An antibody approaching this site had to satisfy several kinds of chemistry at once. Exposed hydrophobic side chains lay among carboxylates, and basic residues and loops offering backbone hydrogen bonds lay nearby. Covering such a surface means shielding its greasy parts from water without leaving charged or polar groups stranded.

The target was ribonuclease P protein component 1 from the DPANN group, possibly a single domain of it: MKHKLSDVLKHEFVGREIEIISCTNPSLVGKKGVVVDETKNTFTIDEKGTFKKVLKSHIIFRTKFQGKVLEIDGKELVFRPEDRIKRR

The starting design was an antibody Fv: VH: EVQLVESGGGLVQPGGSLRLSCAASGFTFRTYWMSWVRQAPGKGPEWVANITPLGRKKHYVDSVKGRFTISRDNAKNSLYLQMNSLRAEDTAVYYCARIDMRLQIFEYWGQGTLVTVSS VL: DIQMTQSPSSLSASVGDRVTVTCRASEFIYNNLNWYQQKPGKAPKVLIYAADKLQSGVPSRFSGSGSGTDFTLTISSLQPEDFATYYCQQFSPRSSTFGQGTKLEIK

Co-folded model of the target and the binder:
């Protein structure tokens, strides 16, 4: 059963591992890291001990949600995390 | 091997203060949400506070807001709970817990430290 | 706050019995429900996450079901090591609530 995109977008991503599968910076494709911080426009990921700040609008990334792998376009998350989660 | 070791518990009078510490080892501390969870004698667990990996966001149960402060020092792999204006109902074993946000669980717990608030 | 109500508060059973424990949330929580086991003098240990998913290393006799507001933990054939207190928990990174517990005692 597919999860609704709107439900995924309301979740907290800080603390989750993501894998970048598409990026405007090709050197980031294939990188995995745990999201350690989030702003309106950015994720900060810990990739093998190095913090990397990436623009959400520049990536498509993969993460697990409730045991299922999802691909998410980072443009869909361009909000402050508290505004995205608290809305409604 | 993941280890969480709480310390700083003890006997304190109502209105007093204590600072709890949790020493973490065996994992990359700076990438995990951390939590304090307490359990009063004969009762179920009660979540107290959460803190994000870099410490920029903190969340508290309503009964401790304004009195308790969660903090972390990632360079020292340490989690803290500053408890002010203590009340008898704060009497509990306090656990340090690591949150797995992938599974959304309190995955690892320490052995706890006892806080007793009594006249 | 979301309230989590468990029932029964205690029950007695024999080794080999099938037991069920229920948990009700005061509002819709989807599948954001975990089950923990706690033995005296120990911290809780997660058994089930996301309502029905078995944590690594947990025996398959444990299972979870439910969604929304009503959830069940089932132990299909009790073993001596299963006598403990069981807690449900609604998880949110901003707030979490545990049930009051169900004590499972040997008959």
């Amino acid at each position: 059963m597919k999860h609704k995109l709107s439900d995924v977008l309301k979740h907290e991503f800080v603390g989750r591992e993501i894998e970048i599968i598409s990026c405007t910076n090709p050197s980031l494709v294939g990188k995995k890291g745990v999201v350690v911080d989030e702003t309106k426009n950015t994720f900060t990921i810990d990739e093998k001990g190095t913090f990397k700040k990436v623009l959400k609008s520049h990536i498509i990334f993969r993460t697990k949600f409730q045991g299922k792998v999802l691909e998410i376009d980072g443009k869909e998350l361009v909000f402050r995390p508290e505004d995205r989660i608290k809305r409604r | 091997e993941v280890q969480l070791v709480e310390s700083g518990g003890g006997l304190v009078q109502p209105g007093g203060s204590l600072r709890l510490s949790c020493a973490a080892s065996g994992f990359t501390f700076r990438t995990y949400w951390m939590s304090w969870v307490r359990q009063a004698p004969g009762k179920g667990p009660e979540w107290v506070a959460n803190i994000t990996p870099l410490g920029r966001k903190k969340h508290y149960v309503d009964s401790v807001k304004g009195r308790f402060t969660i903090s972390r020092d990632n360079a020292k792999n340490s989690l803290y709970l500053q408890m002010n204006s203590l009340r008898a109902e704060d009497t509990a074993v306090y656990y340090c817990a690591r949150i797995d946000m992938r599974l959304q669980i309190f995955e690892y717990w320490g052995q706890g430290t006892l806080v007793t608030v009594s006249s | 706050d979301i309230q989590m109500t468990q029932s029964p508060s205690s029950l007695s059973a024999s080794v080999g019995d099938r037991v069920t424990v229920t948990c009700r949330a005061s509002e819709f929580i989807y599948n954001n429900l975990n089950w923990y086991q706690q033995k005296p003098g120990k911290a809780p240990k997660v058994l089930i996450y996301a309502a029905d998913k078995l944590q690594s290393g947990v025996p398959s006799r444990f299972s979870g079901s439910g969604s929304g507001t009503d959830f069940t933990l089932t132990i299909s054939s009790l073993q001596p090591e299963d006598f403990a207190t069981y807690y449900c928990q609604q998880f949110s990174p901003r707030s979490s609530t545990f049930g009051q517990g169900t004590k499972l005692e040997i008959k």

All structures and outcomes here came from computational prediction and may not reflect real binding. Antibody residues are marked HC (heavy chain) or LC (light chain), and residues without a prefix belong to the target. Numbering runs sequentially along each chain and follows no antibody scheme.

In the starting model, the heavy chain made most of the contacts, covering V14, V34, V36 and F51 and reaching the acidic E12, D37, D46 and E82. The light chain touched E12 and Q66. Each step tested a substitution in the current lead, the best design up to that point, beginning with this Fv.

## Step 1: HC R30E

HC R30, in CDR-H1, formed a salt bridge with D46 and rested against F51. Changing it to glutamate was predicted to be strongly deleterious, and the starting design remained the current lead. The variant could not be placed on the target with confidence. Reversing the charge probably turned an attraction to D46 into repulsion.

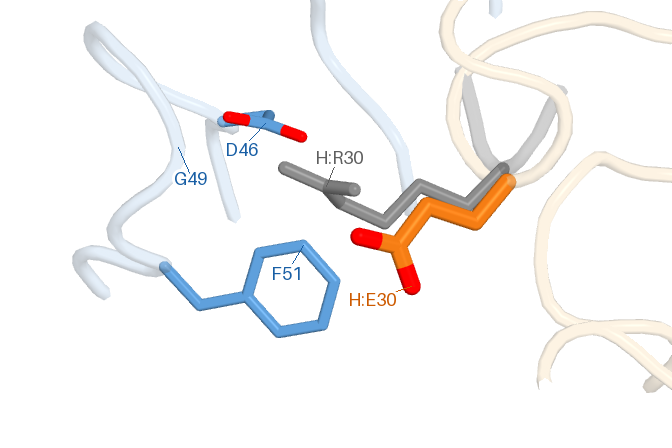
HC R30E overlaid on the earlier pose near D46, G49 and F51, with the old side chain in gray, the new one in orange and target residues in blue. Each close-up shows one of several predicted models, with close polar atoms joined by dashes; the description keeps to bonds found in a majority of the models.

## Step 2: HC P53R

The proline at HC 53, in CDR-H2, sat against V14 and V36. With arginine there, the design ranked far worse and was dropped. No reliable binding mode emerged. A long, charged side chain was presumably a poor match for a snug spot between valines, and losing the proline ring may also have loosened the loop.

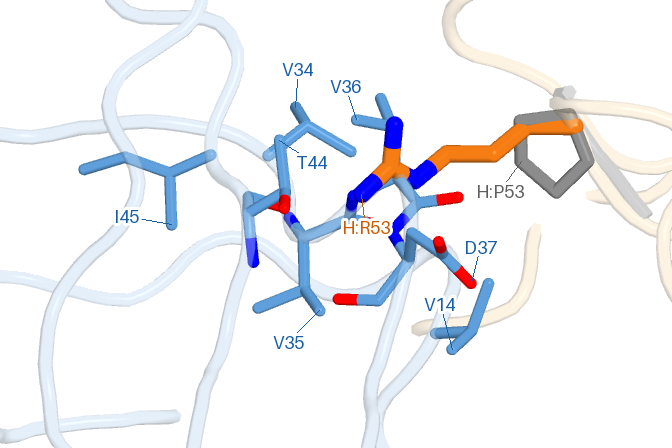
HC P53R overlaid on the earlier pose, among V14, V34, V36 and D37.

## Step 3: HC M101H

Histidine replaced HC M101, a CDR-H3 residue that lay across E12 and G15. This substitution was predicted to be highly deleterious and was not kept. The model left the complex unresolved, so the cause can only be inferred. Flexible methionine can mold itself to the backbone exposed at a glycine, which a rigid, polar ring may have been unable to do.

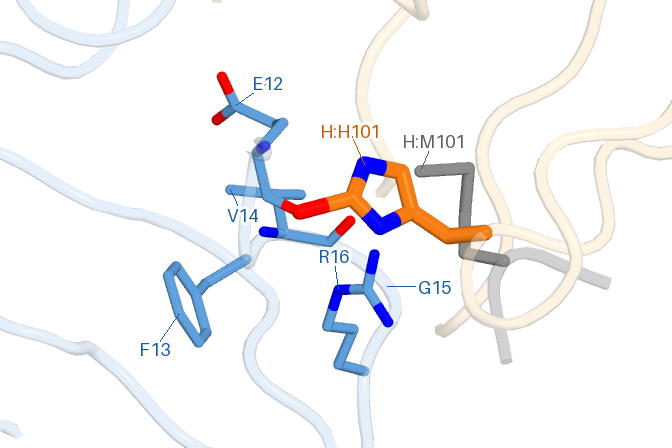
HC M101H beside the target stretch from E12 to R16.

## Step 4: HC-independent rim, LC N31E

LC N31, in CDR-L1, only grazed Q66. Its replacement by glutamate was predicted to be neutral, leaving the current lead in place. The new side chain brushed M1 and H3 at the target's N-terminus. It apparently traded one marginal contact for others without finding a firm partner for its charge.

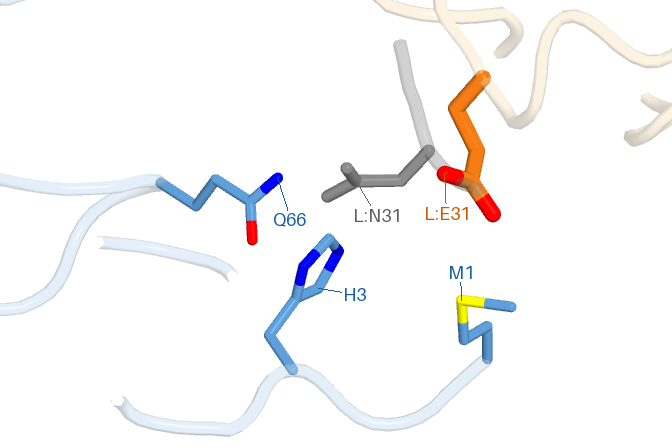
LC N31E with M1, H3 and Q66.

## Step 5: HC R56L

In CDR-H2, HC R56 formed a salt bridge with D37. Leucine at this position ranked much worse, so the arginine stayed. The variant's placement on the target was uncertain. Leucine can neither balance a carboxylate's charge nor hydrogen-bond to it through its side chain, which suggests that the pairing with D37 helped hold the modelled complex together.

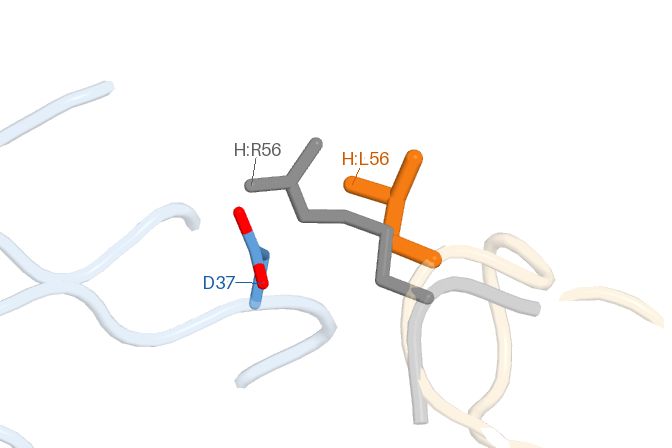
HC R56L and the target's D37.

## Step 6: LC P93G

LC P93, in CDR-L3, leaned on E12. Reducing it to glycine left the ranking essentially unchanged, and the proline was retained. Glycine made no consistent contact with the target, so the contact with E12 seems to have contributed little. A residue can touch the target in a model without doing much for predicted affinity.

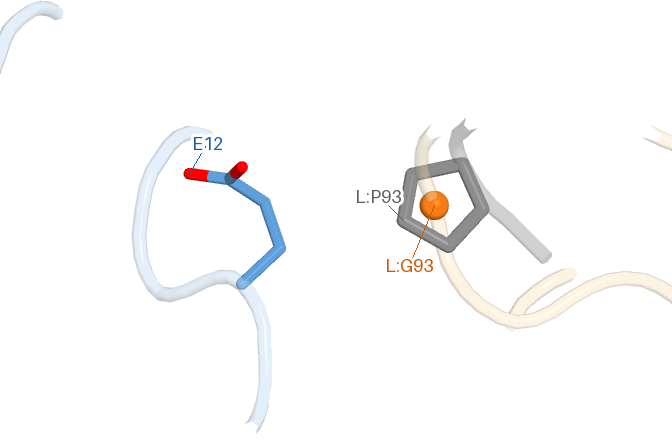
LC P93G next to E12.

## Step 7: HC T31V

The CDR-H1 residue HC T31 nestled against V34, V36 and D46. Valine, which has nearly the same shape but a methyl in place of the hydroxyl, was predicted to be neutral and was not adopted. It touched the same target residues. The position probably depended more on a small, branched shape than on polarity.

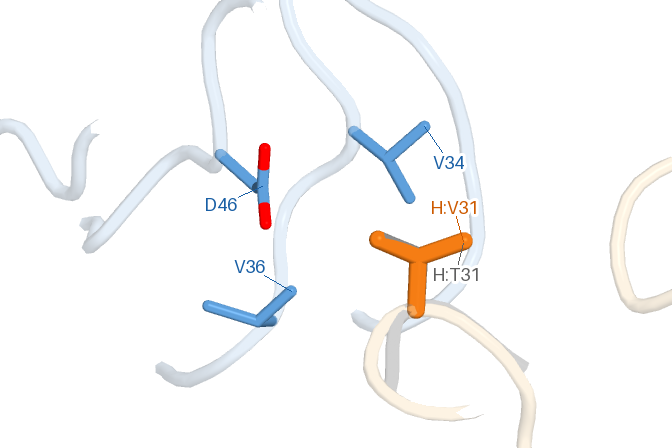
HC T31V with V34, V36 and D46.

## Step 8: HC R30L

This step put leucine in place of HC R30, the arginine that paired with D46 and lay against F51. The prediction was strongly deleterious, and the current lead stood. As with glutamate, no dependable pose was found. Because leucine is uncharged, repulsion could not explain both results. The simpler inference was that arginine itself supplied something needed, most likely its positive charge and its reach toward D46.

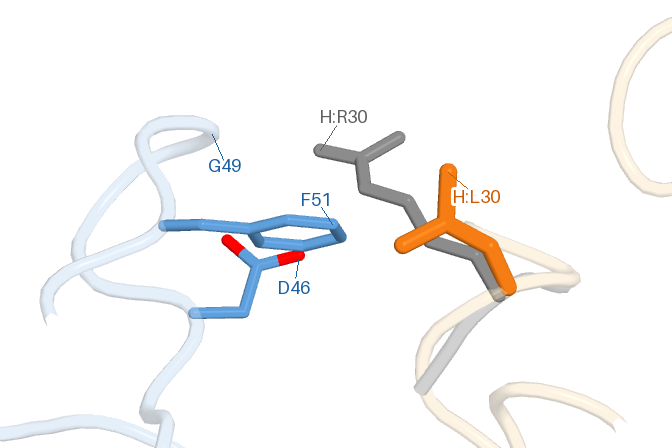
HC R30L overlaid on the earlier pose near D46, G49 and F51.

## Step 9: HC L54Q

HC L54, in CDR-H2, made contact with V36, D37 and F51. When it became glutamine, the design ranked far worse and was set aside. The model could not settle on an arrangement for the complex. Glutamine is close to leucine in size, so the likely difficulty was its polar amide, which would give up water to sit against valine and phenylalanine.

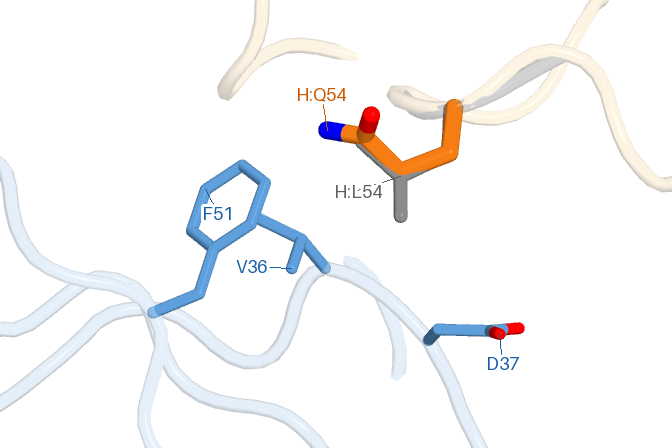
HC L54Q overlaid on the earlier pose near V36, D37 and F51.

## Step 10: HC Q104E

HC Q104, in CDR-H3, made only glancing contact with R16. Converting it to glutamate was predicted to be beneficial, and this variant became the current lead. HC E104 formed a salt bridge with R16, and elsewhere LC F28 came to rest on M1. The substitution kept the side chain's length and shape while adding a charge opposite to that of a nearby arginine, which probably explains the gain.

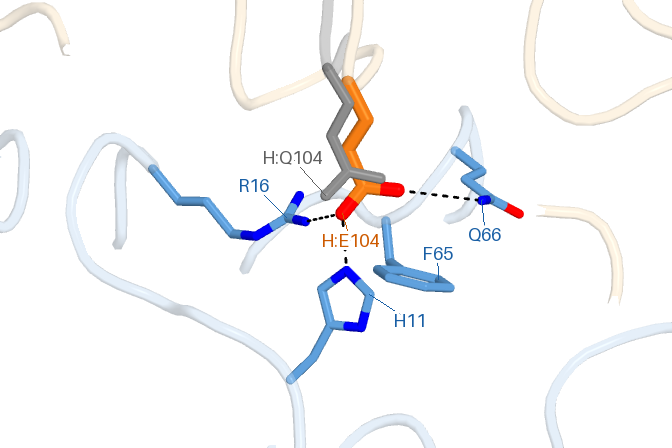
HC Q104E with H11, R16, F65 and Q66.

## Step 11: LC S95A

LC S95, in CDR-L3, had no persistent contact with the target. Alanine ranked about level with the current lead and was not carried forward. It too stayed clear of the target, so the lost hydroxyl presumably had no role at the interface.

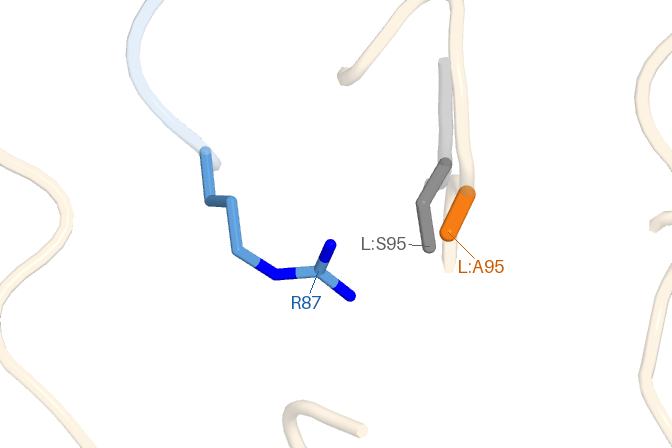
LC S95A and the target's R87.

## Step 12: HC E104D

Aspartate shortened HC E104, the salt-bridge partner of R16, by one methylene. The design ranked worse, and glutamate was kept. The salt bridge survived, and HC R102 gained a backbone hydrogen bond with Q66, but LC F28 lost its contact with M1. Charge alone was evidently insufficient. The shorter side chain may have reached R16 only through a shift that cost contact elsewhere.

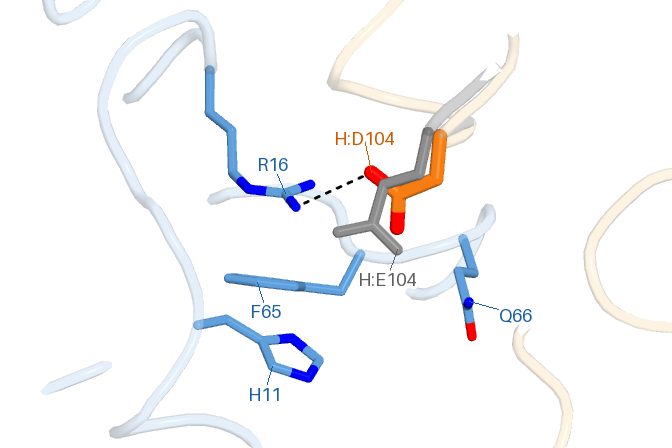
HC E104D with H11, R16, F65 and Q66.

## Step 13: HC R102N

HC R102, also in CDR-H3, just skimmed R16, a residue of the same charge. With asparagine in its place the design ranked better and took over as the current lead, now carrying HC Q104E+R102N.

HC N102 lay against K64, formed a backbone-to-backbone hydrogen bond with Q66 and hydrogen-bonded to the backbone of G67. HC E104 also gained contact with F65, and LC N32 formed a hydrogen bond with Q66, although LC K53 came close to the like-charged K2. A compact polar residue probably let CDR-H3 settle against this target loop, while removing a positive charge from the neighborhood of R16 and K64.

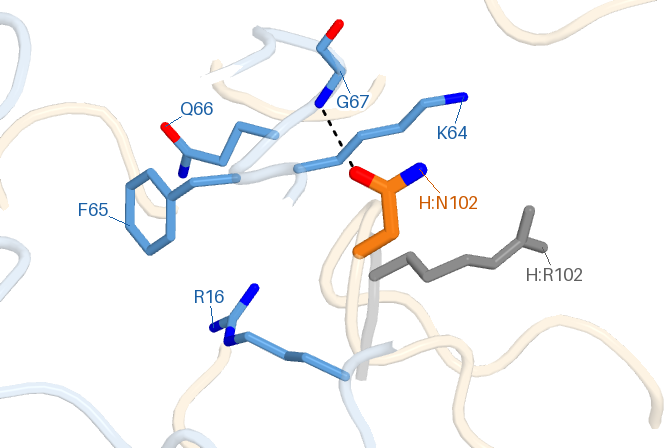
HC R102N with R16 and the target segment from K64 to G67.

## Step 14: HC N102D

Aspartate was next tried in place of HC N102, which touched K64 and hydrogen-bonded to the backbone of Q66 and G67. The effect was predicted to be neutral, so asparagine remained.

Aspartate preserved those contacts and added hydrogen bonding to the Q66 backbone. LC Y49 met Q66, HC E104 lost F65, and LC K53 exchanged its like-charged neighbor K2 for K68. These changes may have offset each other. Small size and polarity appeared to matter more than negative charge.

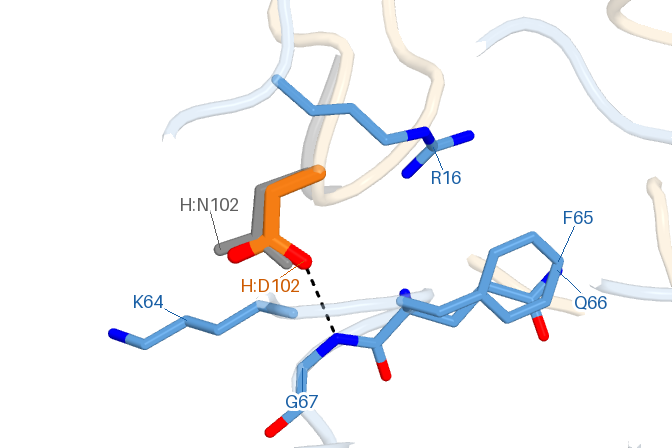
HC N102D with R16, K64, F65, Q66 and G67.

## Step 15: LC R94K

In CDR-L3, LC R94 lightly touched I85, K86 and R87 near the target's C-terminus. Lysine made no appreciable difference to the ranking and was not adopted. It only grazed I85, and HC E104 lost its contact with F65. Keeping the same charge at a loosely engaged position presumably changed little of importance.

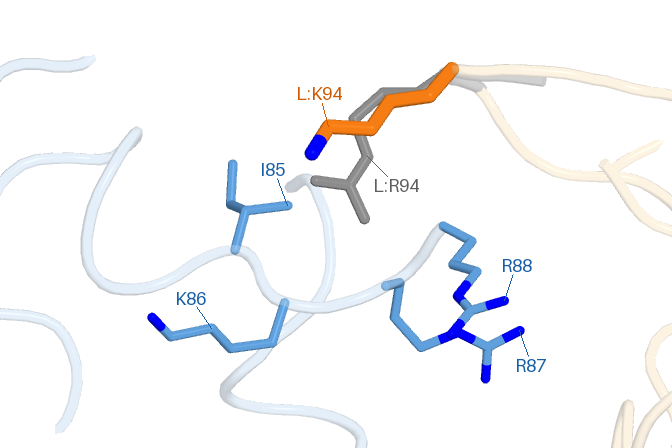
LC R94K beside I85, K86, R87 and R88.

## Step 16: HC N102F

Phenylalanine replaced HC N102, the residue that lay on K64 and bonded to the Q66 and G67 backbone. This was predicted to be deleterious, and the current lead was retained.

The ring touched K64 and G67, but the position's hydrogen bonds disappeared. So did the contact of HC E104 with F65 and the hydrogen bonds from LC N32 to H3 and Q66. A bulky, nonpolar group likely disrupted the close polar fit that asparagine and aspartate had both allowed.

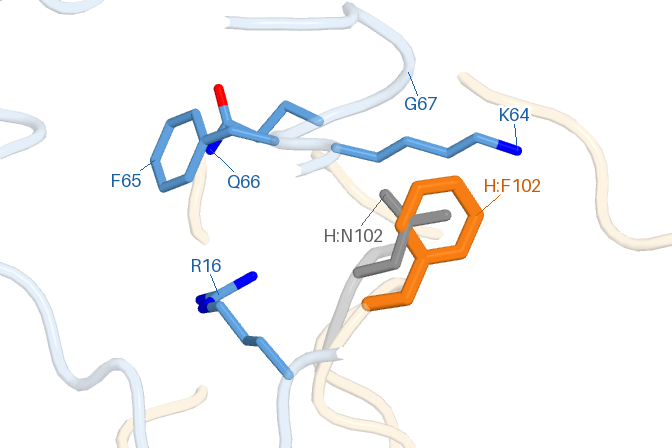
HC N102F with R16, K64, F65, Q66 and G67.

## Step 17: HC L54E

In the current lead, HC L54 rested on V36. Substituting glutamate gave a design that ranked worse, so leucine stayed. HC E54 touched V36 and F51 but brought its negative charge near D46, and HC P53 lost contact with V36. Repulsion may have contributed, but uncharged glutamine had also fared poorly in the starting design. The common explanation was probably that a polar group did not suit this hydrophobic patch.

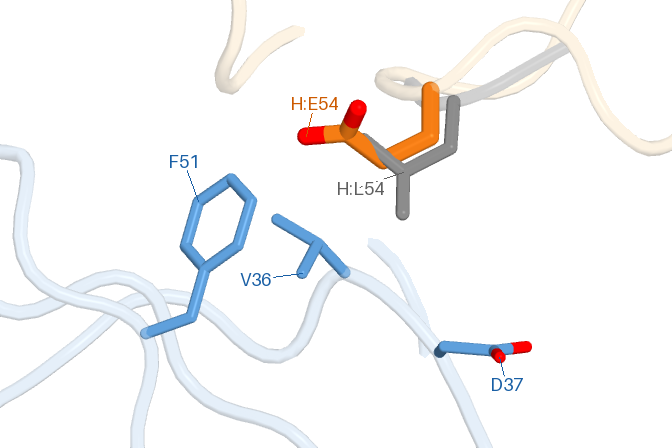
HC L54E with V36, D37 and F51.

## The final design

The best design overall carried HC Q104E+R102N, both in CDR-H3, with the light chain unchanged: VH: EVQLVESGGGLVQPGGSLRLSCAASGFTFRTYWMSWVRQAPGKGPEWVANITPLGRKKHYVDSVKGRFTISRDNAKNSLYLQMNSLRAEDTAVYYCARIDMNLEIFEYWGQGTLVTVSS VL: DIQMTQSPSSLSASVGDRVTVTCRASEFIYNNLNWYQQKPGKAPKVLIYAADKLQSGVPSRFSGSGSGTDFTLTISSLQPEDFATYYCQQFSPRSSTFGQGTKLEIK

It ranked far better than the starting design, and its interface was predicted with confidence. The light chain had also become more engaged, with LC F28, LC Y30, LC N31, LC N32 and the framework residue LC S67 contacting M1 or H3. The starting salt bridge between HC K57 and E82 was no longer seen.

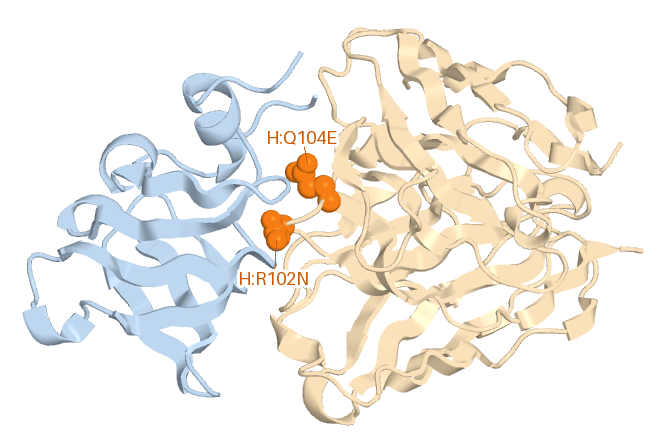
The whole final complex, with the target in pale blue, the antibody in pale orange and the side chains that differ from the start as orange spheres.

## What this target wanted from a binder

The predictions favored a nonpolar core with well-placed charges around it. HC P53 and HC L54 covered the V14 and V36 patch, flexible HC M101 lay over E12 and G15, and either threonine or valine fitted at HC 31. HC W33 also held E12 and V14, although it was never varied. Arginines at HC 30 and HC 56 supplied the preferred partners for D46 and D37.

On the basic side of the site, the models favored glutamate at HC 104, with both the charge and the length to meet R16, and a small polar residue, asparagine or aspartate, at HC 102 against the K64 to G67 segment. The light-chain positions that were tested tolerated change but offered no predicted gain.

The predictions argued against removing either anchoring arginine, putting polar or charged side chains into the nonpolar core, shortening HC E104, or placing a bulky residue at HC 102.